# Recognizing a mixed surface on an isochorismatase family protein

A binder for this isochorismatase family protein from the Bacillus cereus group faces three kinds of chemistry at once: backbone groups that need hydrogen-bond partners, nonpolar side chains that shun water, and charges that are costly to bury. The starting design, a 63-residue minibinder, pairs its first strand with a target strand and sets a helix on either side.

Target sequence: MKKALLVIDVQAGMYTAGMPVHNGEKFLEILQELIGECRSNDIPVIYVKHNGPKDHPLEKGTEGWKVHEAIAPQKGDRIVEKTTPDSFHKTNLNEVLQEKGIEHVIIGSGAK

Starting binder: DNYFYIIAMRLRKKNPIIYALILKNGKFTLKKYKGIELIEEKEVPDDQAKSYAKKFIKANENQ

Backbone model:
Amino acid sequence: MKKALLVIDVQAGMYTAGMPVHNGEKFLEILQELIGECRSNDIPVIYVKHNGPKDHPLEKGTEGWKVHEAIAPQKGDRIVEKTTPDSFHKTNLNEVLQEKGIEHVIIGSGAK
Amino acid sequence: DNYFYIIAMRLRKKNPIIYALILKNGKFTLKKYKGIELIEEKEVPDDQAKSYAKKFIKANENQ
Repeated sequence: MKKALLVIDVQAGMYTAGMPVHNGEKFLEILQELIGECRSNDIPVIYVKHNGPKDHPLEKGTEGWKVHEAIAPQKGDRIVEKTTPDSFHKTNLNEVLQEKGIEHVIIGSGAK
Repeated sequence: DNYFYIIAMRLRKKNPIIYALILKNGKFTLKKYKGIELIEEKEVPDDQAKSYAKKFIKANENQ
């Protein structure tokens, strides 16, 4: 009965200054606690990052593209990069889940 | 938004349980799938989102 936590699209560019996200701080706090509990229970944490195009808030390679610092990946965490809303399309997410024998998934997702 | 259904479909042969906490437009929504079937979807009060999310970690997959 192996679980994984997927943290999807929680990147700095969706939380940056000038347009505060309602409940954004609460969401980040909840994710911090979930991640901590997952690590304490040997549940892998997998980050799914969206690679935005030029001039998008999540433009790959910019500060906005980074996973939000409040929930930054640690050494050994898997990071999966995507360009569409489907986290599996042309990504290695299925391979990561298969390698770890994952049968059940907990998801934290959102911005704005 | 069918992102979570797609995850359920990709994992369907494992008979997954999928729990999702989603922040969208400042509101928290929970979704639960058993296999490919969406069995729960609801907006939750701000002060209950953490409690619901923490239960995902301890949930019994036999439910």

All structures and binding effects here are computed and would need testing in the laboratory. Each candidate is compared with the parent sequence, the best design so far. Residues belong to the binder unless labelled as the target's.

## I22L, L23D and K54E

With I22L, L23D and K54E included, the binder is predicted to fall far behind the parent sequence. No reliable pose emerges. L23D puts a charge where leucine lay against target F27, and K54E turns a salt-bridge partner of target E33 and E37 into a like charge. Either could be damaging.

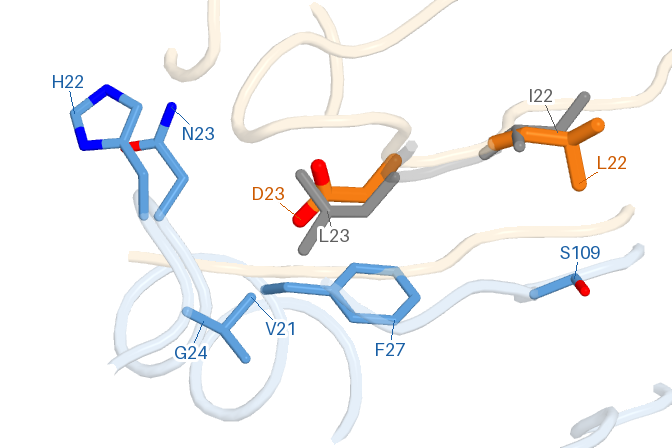
L23D and I22L, overlaid on the earlier pose near target N23, F27 and S109, with old side chains gray, new ones orange and target residues blue. These views use one predicted model apiece and draw its polar contacts as dashes; the discussion ignores those that don't recur across predictions.

## F4Q, A20R and E61L

Here F4Q, A20R and E61L lower predicted binding. In the first helix, Q4 only grazes target I107, which F4 covered and R20 now contacts. L61 trades a salt bridge to target K3 for nonpolar contact with target I43 and I106. L21 also loses a backbone hydrogen bond, so weaker strand pairing may contribute.

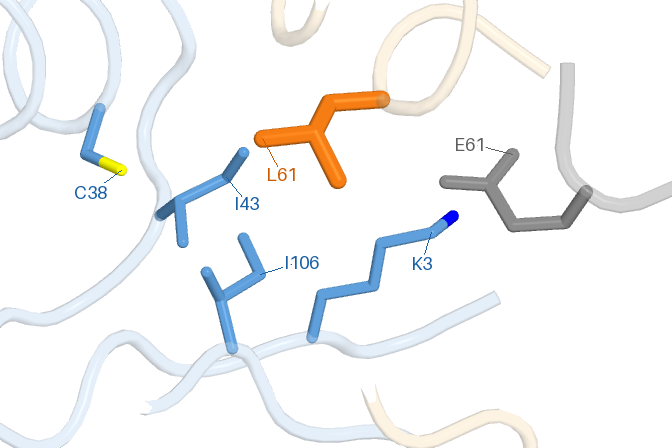
E61L near target K3, I43 and I106, with the old binder overlaid on the new pose.

## K14M, D46N and E61D

For the K14M, D46N and E61D candidate, modelled binding deteriorates. M14 gains contact with target I102. In the second helix, N46 keeps the hydrogen bond to target N23 but leaves target K26, perhaps for want of a negative charge, while the shorter D61 disengages.

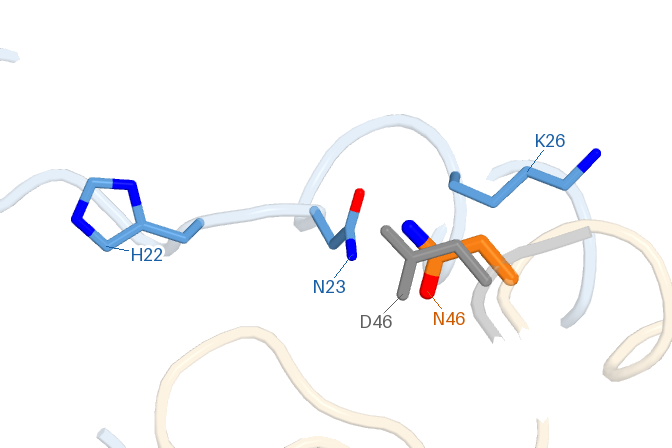
D46N beside target H22, N23 and K26.

## N2F and K34R

Benchmarked against the parent sequence, the N2F and K34R candidate ranks about equally for predicted binding. Neither position engages the target before or after, which may explain the tolerance. The parent sequence stays.

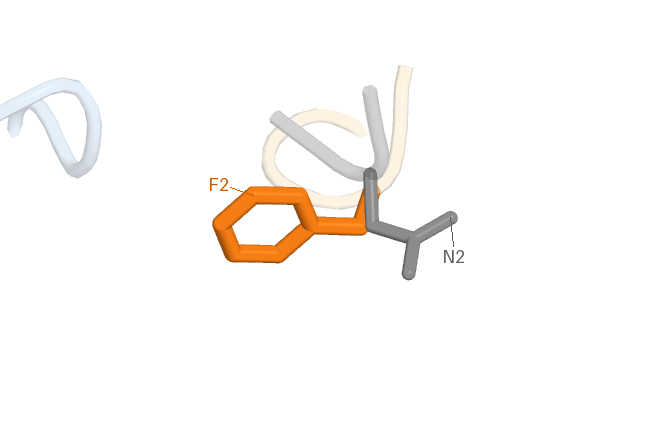
N2F, with no target residue close enough to draw.

## L21Q, I57L and A59E

L21Q, I57L and A59E together are highly unfavorable for predicted binding, and leave no dependable pose. L21Q brings a polar amide to the greasy patch of target F27 and I30. I57L reshapes a side chain fitted against target L34 and C38, and A59E adds charge near target K3. Their effects cannot be separated.

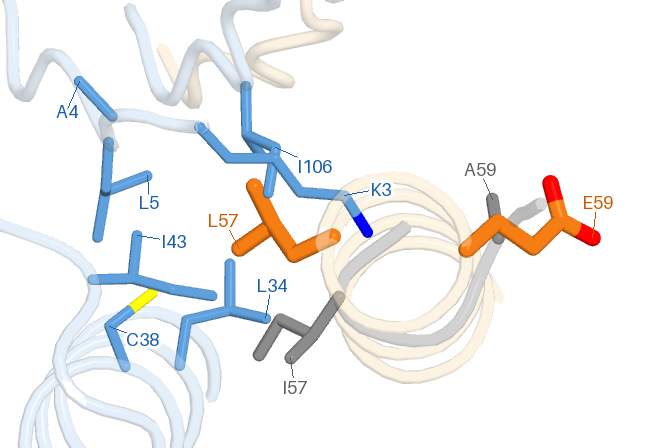
I57L and A59E overlaid on the earlier pose near target K3, L34 and C38.

## N2F and E61D

Computed binding under N2F and E61D is roughly preserved, and neither is adopted. F2 merely brushes target P85, while D61 again gives up the salt bridge to target K3. That bridge appears dispensable, which casts suspicion on K14M or D46N in the earlier loss.

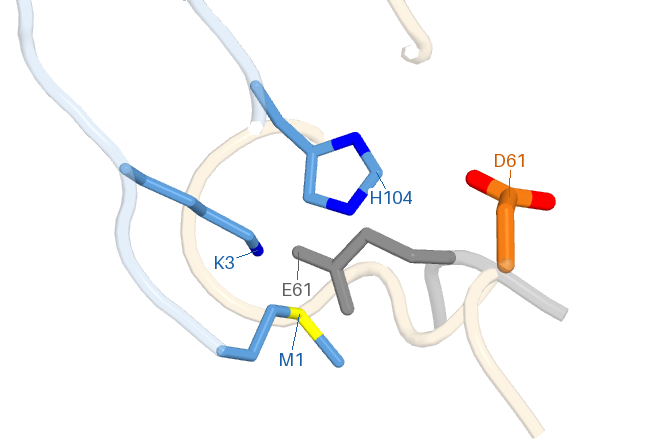
E61D near target M1, K3 and H104.

## I17L and G26P

As long as I17L and G26P are included, the binder is expected to underperform the parent sequence badly. Both positions keep their hydrogen bonds, to target H104 and V105 and to target N23 respectively, so local contacts do not explain the loss. Proline may strain a loop that relies on glycine's flexibility.

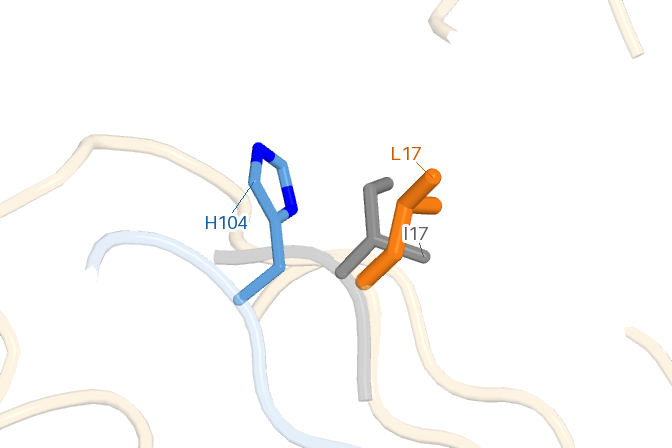
I17L beside target H104.

## R10K, L23A and K58R

Here R10K, L23A and K58R sharply lower predicted binding. K10 keeps the charge but loses arginine's contacts with target D86 and F88. A23 loses both the contact with target F27 and the backbone pairing at the strand's end. A new salt bridge from R58 to target E37 apparently cannot compensate.

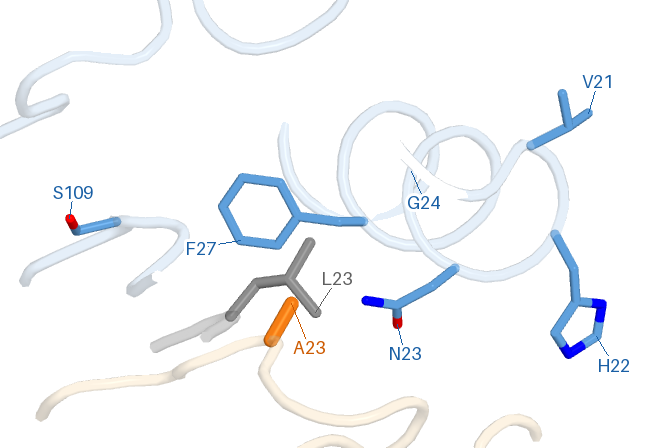
L23A near target N23, F27 and S109.

## N2F, Y52V and N60L

For the N2F, Y52V and N60L candidate, modelled binding improves. Neither F2 nor V52 holds a contact. Late in the second helix, however, L60 settles against target K3, H104 and I106, where asparagine made no lasting contact. Added nonpolar burial is a plausible cause, though Y52V could act indirectly. All three mutations enter the parent sequence.

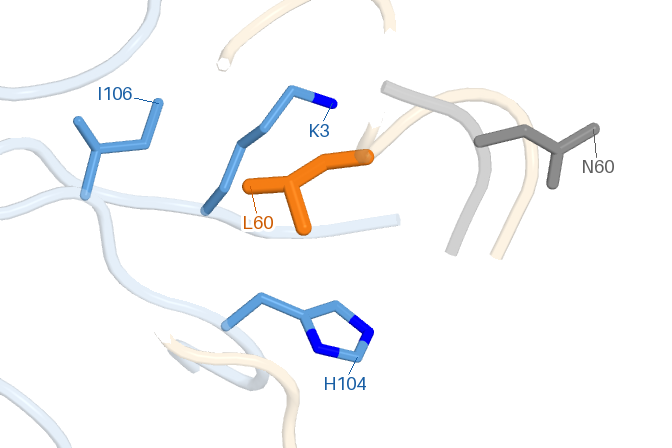
N60L among target K3, H104 and I106.

## F4D and Q63H

Benchmarked against the new parent sequence, the F4D and Q63H candidate ranks higher for predicted binding. D4 and H63 only skim the target, so direct contacts offer little explanation. Elsewhere I7 gains target I107 and R10 regains its salt bridge to target D86, missing since the previous step, suggesting a better-seated first helix. Both mutations are carried forward.

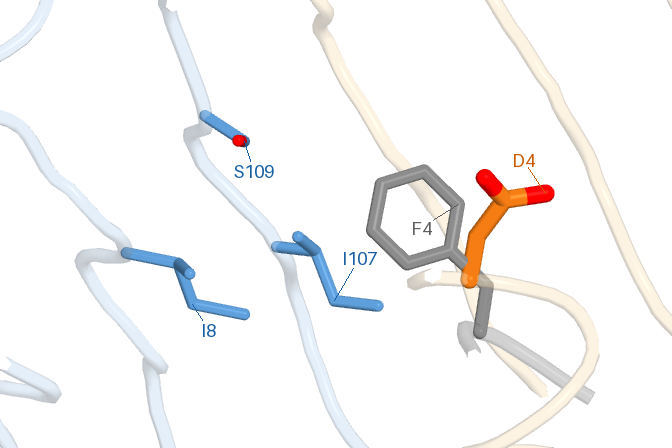
F4D near target I8, I107 and S109.

## I6A and A53D

I6A with A53D is strongly unfavorable for predicted binding. A6 shifts from target D86 to target F88, and the R10 salt bridge disappears. D53 places a carboxylate against nonpolar target I30 and close to target E33, probably incurring both dehydration and repulsion costs.

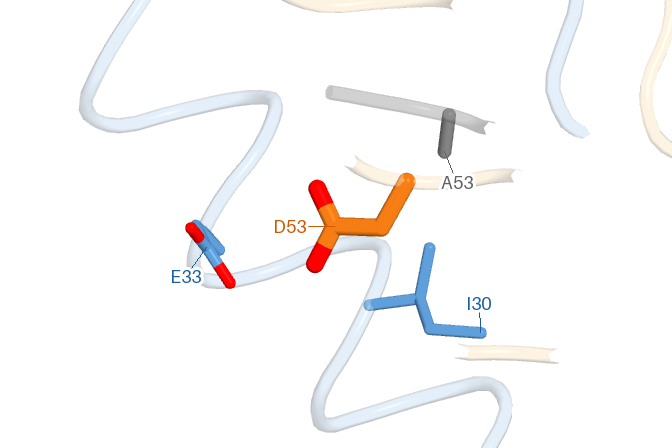
A53D beside target I30 and E33.

## F28L and L60W

Modelled binding under F28L and L60W is impaired. On the second strand, L28 retains target K26 and F27 but loses target N23 and I30. W60 keeps leucine's partners and adds target V105. The smaller side chain at 28 may be responsible, or tryptophan may crowd its site.

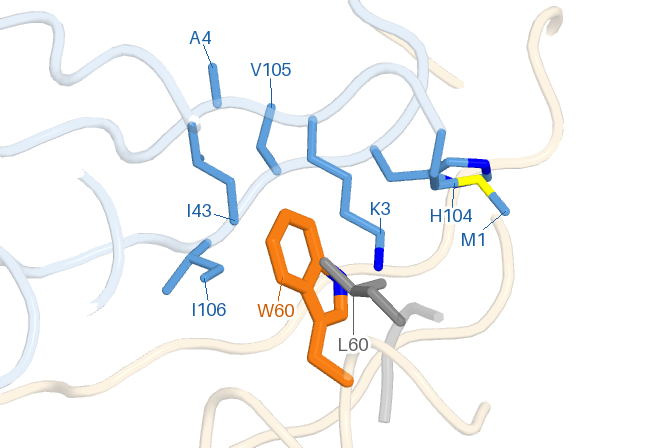
L60W among target K3, H104, V105 and I106.

## I18F, N25D and F56Y

With I18F, N25D and F56Y included, the binder is expected to trail the parent sequence by a wide margin. F18 still meets target V105 and I107, but neighboring I17 loses its backbone pairing, perhaps displaced by the ring. Y56, with its added hydroxyl, leaves target I106, and D25 loses only a marginal contact.

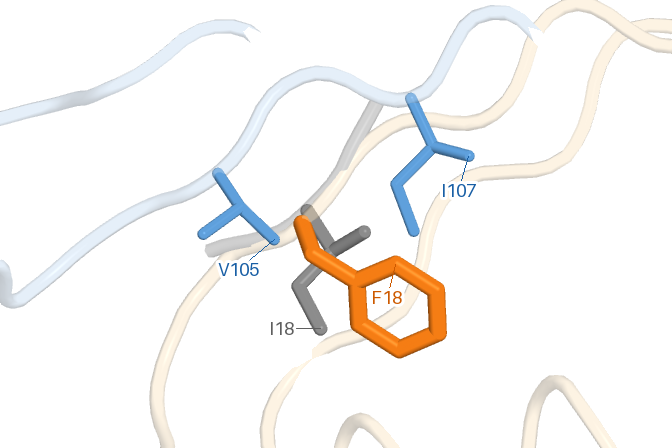
I18F against target V105 and I107.

## I7L, I17V and H63Q

Here I7L, I17V and H63Q lower predicted binding. L7 keeps target F88 and I107 but loses target L6, hinting that branching matters even between isomers. V17 preserves the strand contacts, and Q63 gives up a faint touch on target M1.

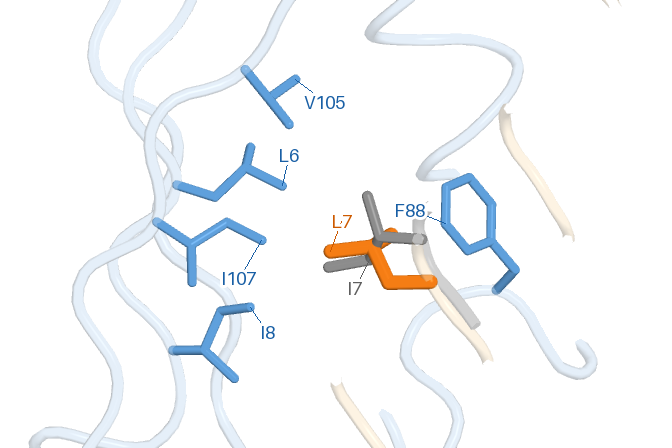
I7L among target L6, F88 and I107.

## I17Q, A20Q and L21V

For the I17Q, A20Q and L21V candidate, computed binding deteriorates steeply. All three strand positions keep their backbone bonds or other contacts along the target strand, but the shorter V21 no longer reaches target F27 and I30. Backbone pairing alone seems insufficient.

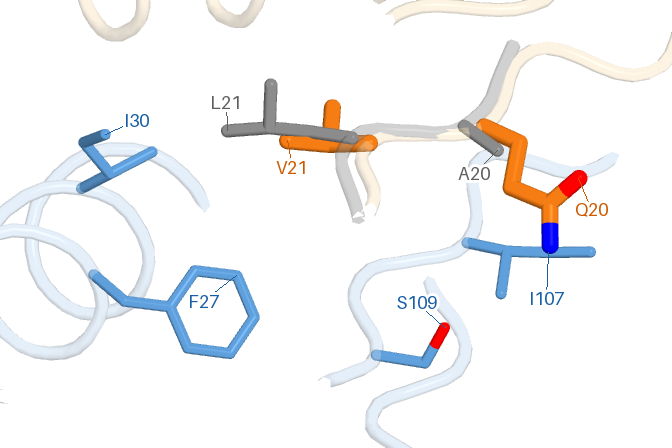
L21V and A20Q near target F27, I30, I107 and S109.

## R10W and D46E

Benchmarked against the parent sequence, the R10W and D46E candidate ranks far lower for predicted binding. W10 spreads from target F88 to target N94, L97 and Q98 but cannot form the salt bridge. I7 and L11 lose contacts with the target strand, suggesting a displaced helix. The longer E46 keeps target N23 but loses its hydrogen bond with target K26.

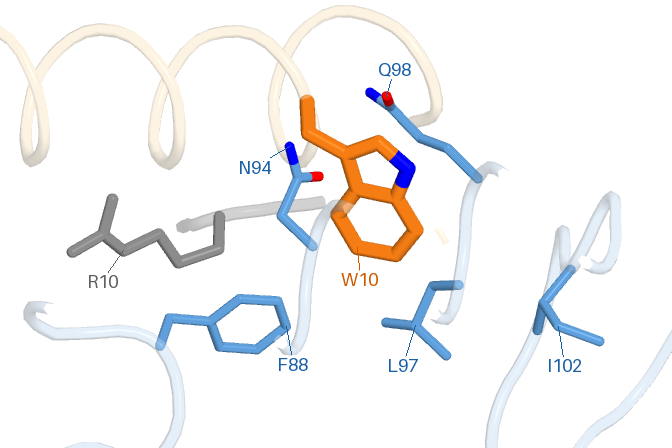
R10W near target F88, N94, L97 and Q98, with the old binder overlaid on the new pose.

## K14V and I22M

K14V and I22M are about neutral for predicted binding. V14 rests against target E103 as lysine did, and M22 remains only loosely near target S109. Both positions seem permissive, and the parent sequence is retained.

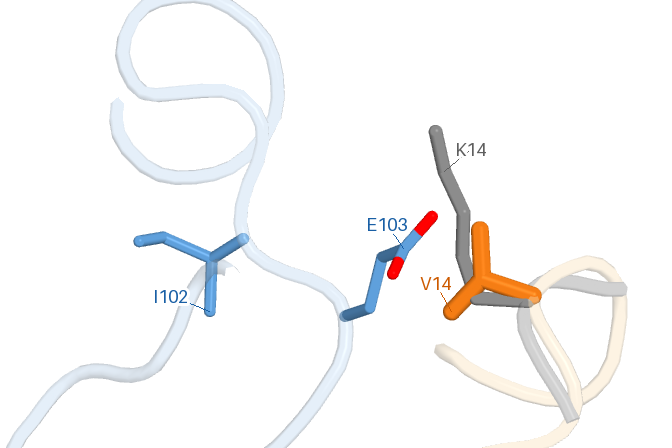
K14V beside target I102 and E103.

## I17Y, K24M and F28T

Computed binding under I17Y, K24M and F28T is severely impaired. Y17 preserves the strand contacts and M24 stays peripheral. Small, polar T28 hardly reaches target F27 and I30, reinforcing the inference that this patch needs a broad nonpolar side chain.

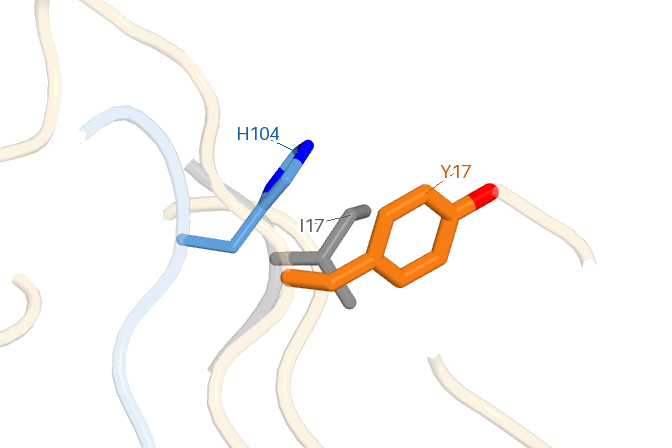
I17Y beside target H104.

## D4F, I7K and L60V

With D4F, I7K and L60V included, the binder is predicted to perform far below the parent sequence. None of the three holds a target contact. K7 brings charge to the nonpolar site of target L6, F88 and I107, and R10 loses its partners too. V60 is probably too short to reach target I106.

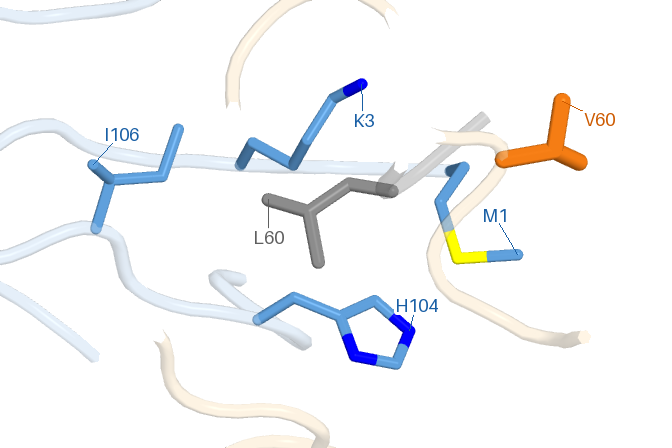
L60V near target K3, H104 and I106.

## What the target asks of a binder

The best design carries N2F, F4D, Y52V, N60L and Q63H. It is predicted to bind far better than the starting design, with a confidently modelled interface.

Final binder: DFYDYIIAMRLRKKNPIIYALILKNGKFTLKKYKGIELIEEKEVPDDQAKSVAKKFIKALENH

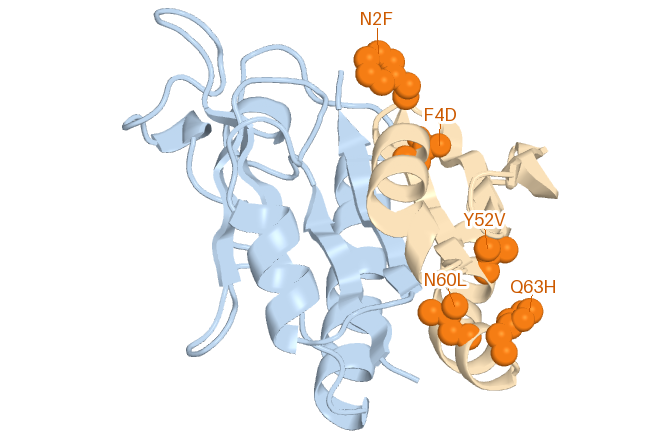
The final complex, with the target pale blue, the binder pale orange and side chains that differ from the start as orange spheres.

Because every candidate combines mutations, preferences at individual positions remain inferences. The predictions favor an intact strand from I17 to L23, paired with the target's backbone from V105 to A111. Leucines at 21 and 23 and phenylalanine at 28 cover the patch around target F27 and I30, and every candidate with smaller or more polar residues there fares worse.

On one flank, the models favor isoleucine at 7 against target L6, F88 and I107, and arginine at 10 beside target D86 and F88. On the other, they favor nonpolar F56, I57 and L60 around target L34 and I106, with leucine preferred at 60 over valine or tryptophan. Aspartate at 46 suits target N23 and K26, and lysines at 50 and 54 complement target E33.

The predictions argue against acids facing target E33, charges in the nonpolar patches, proline at 26, and bulk added merely to touch more surface.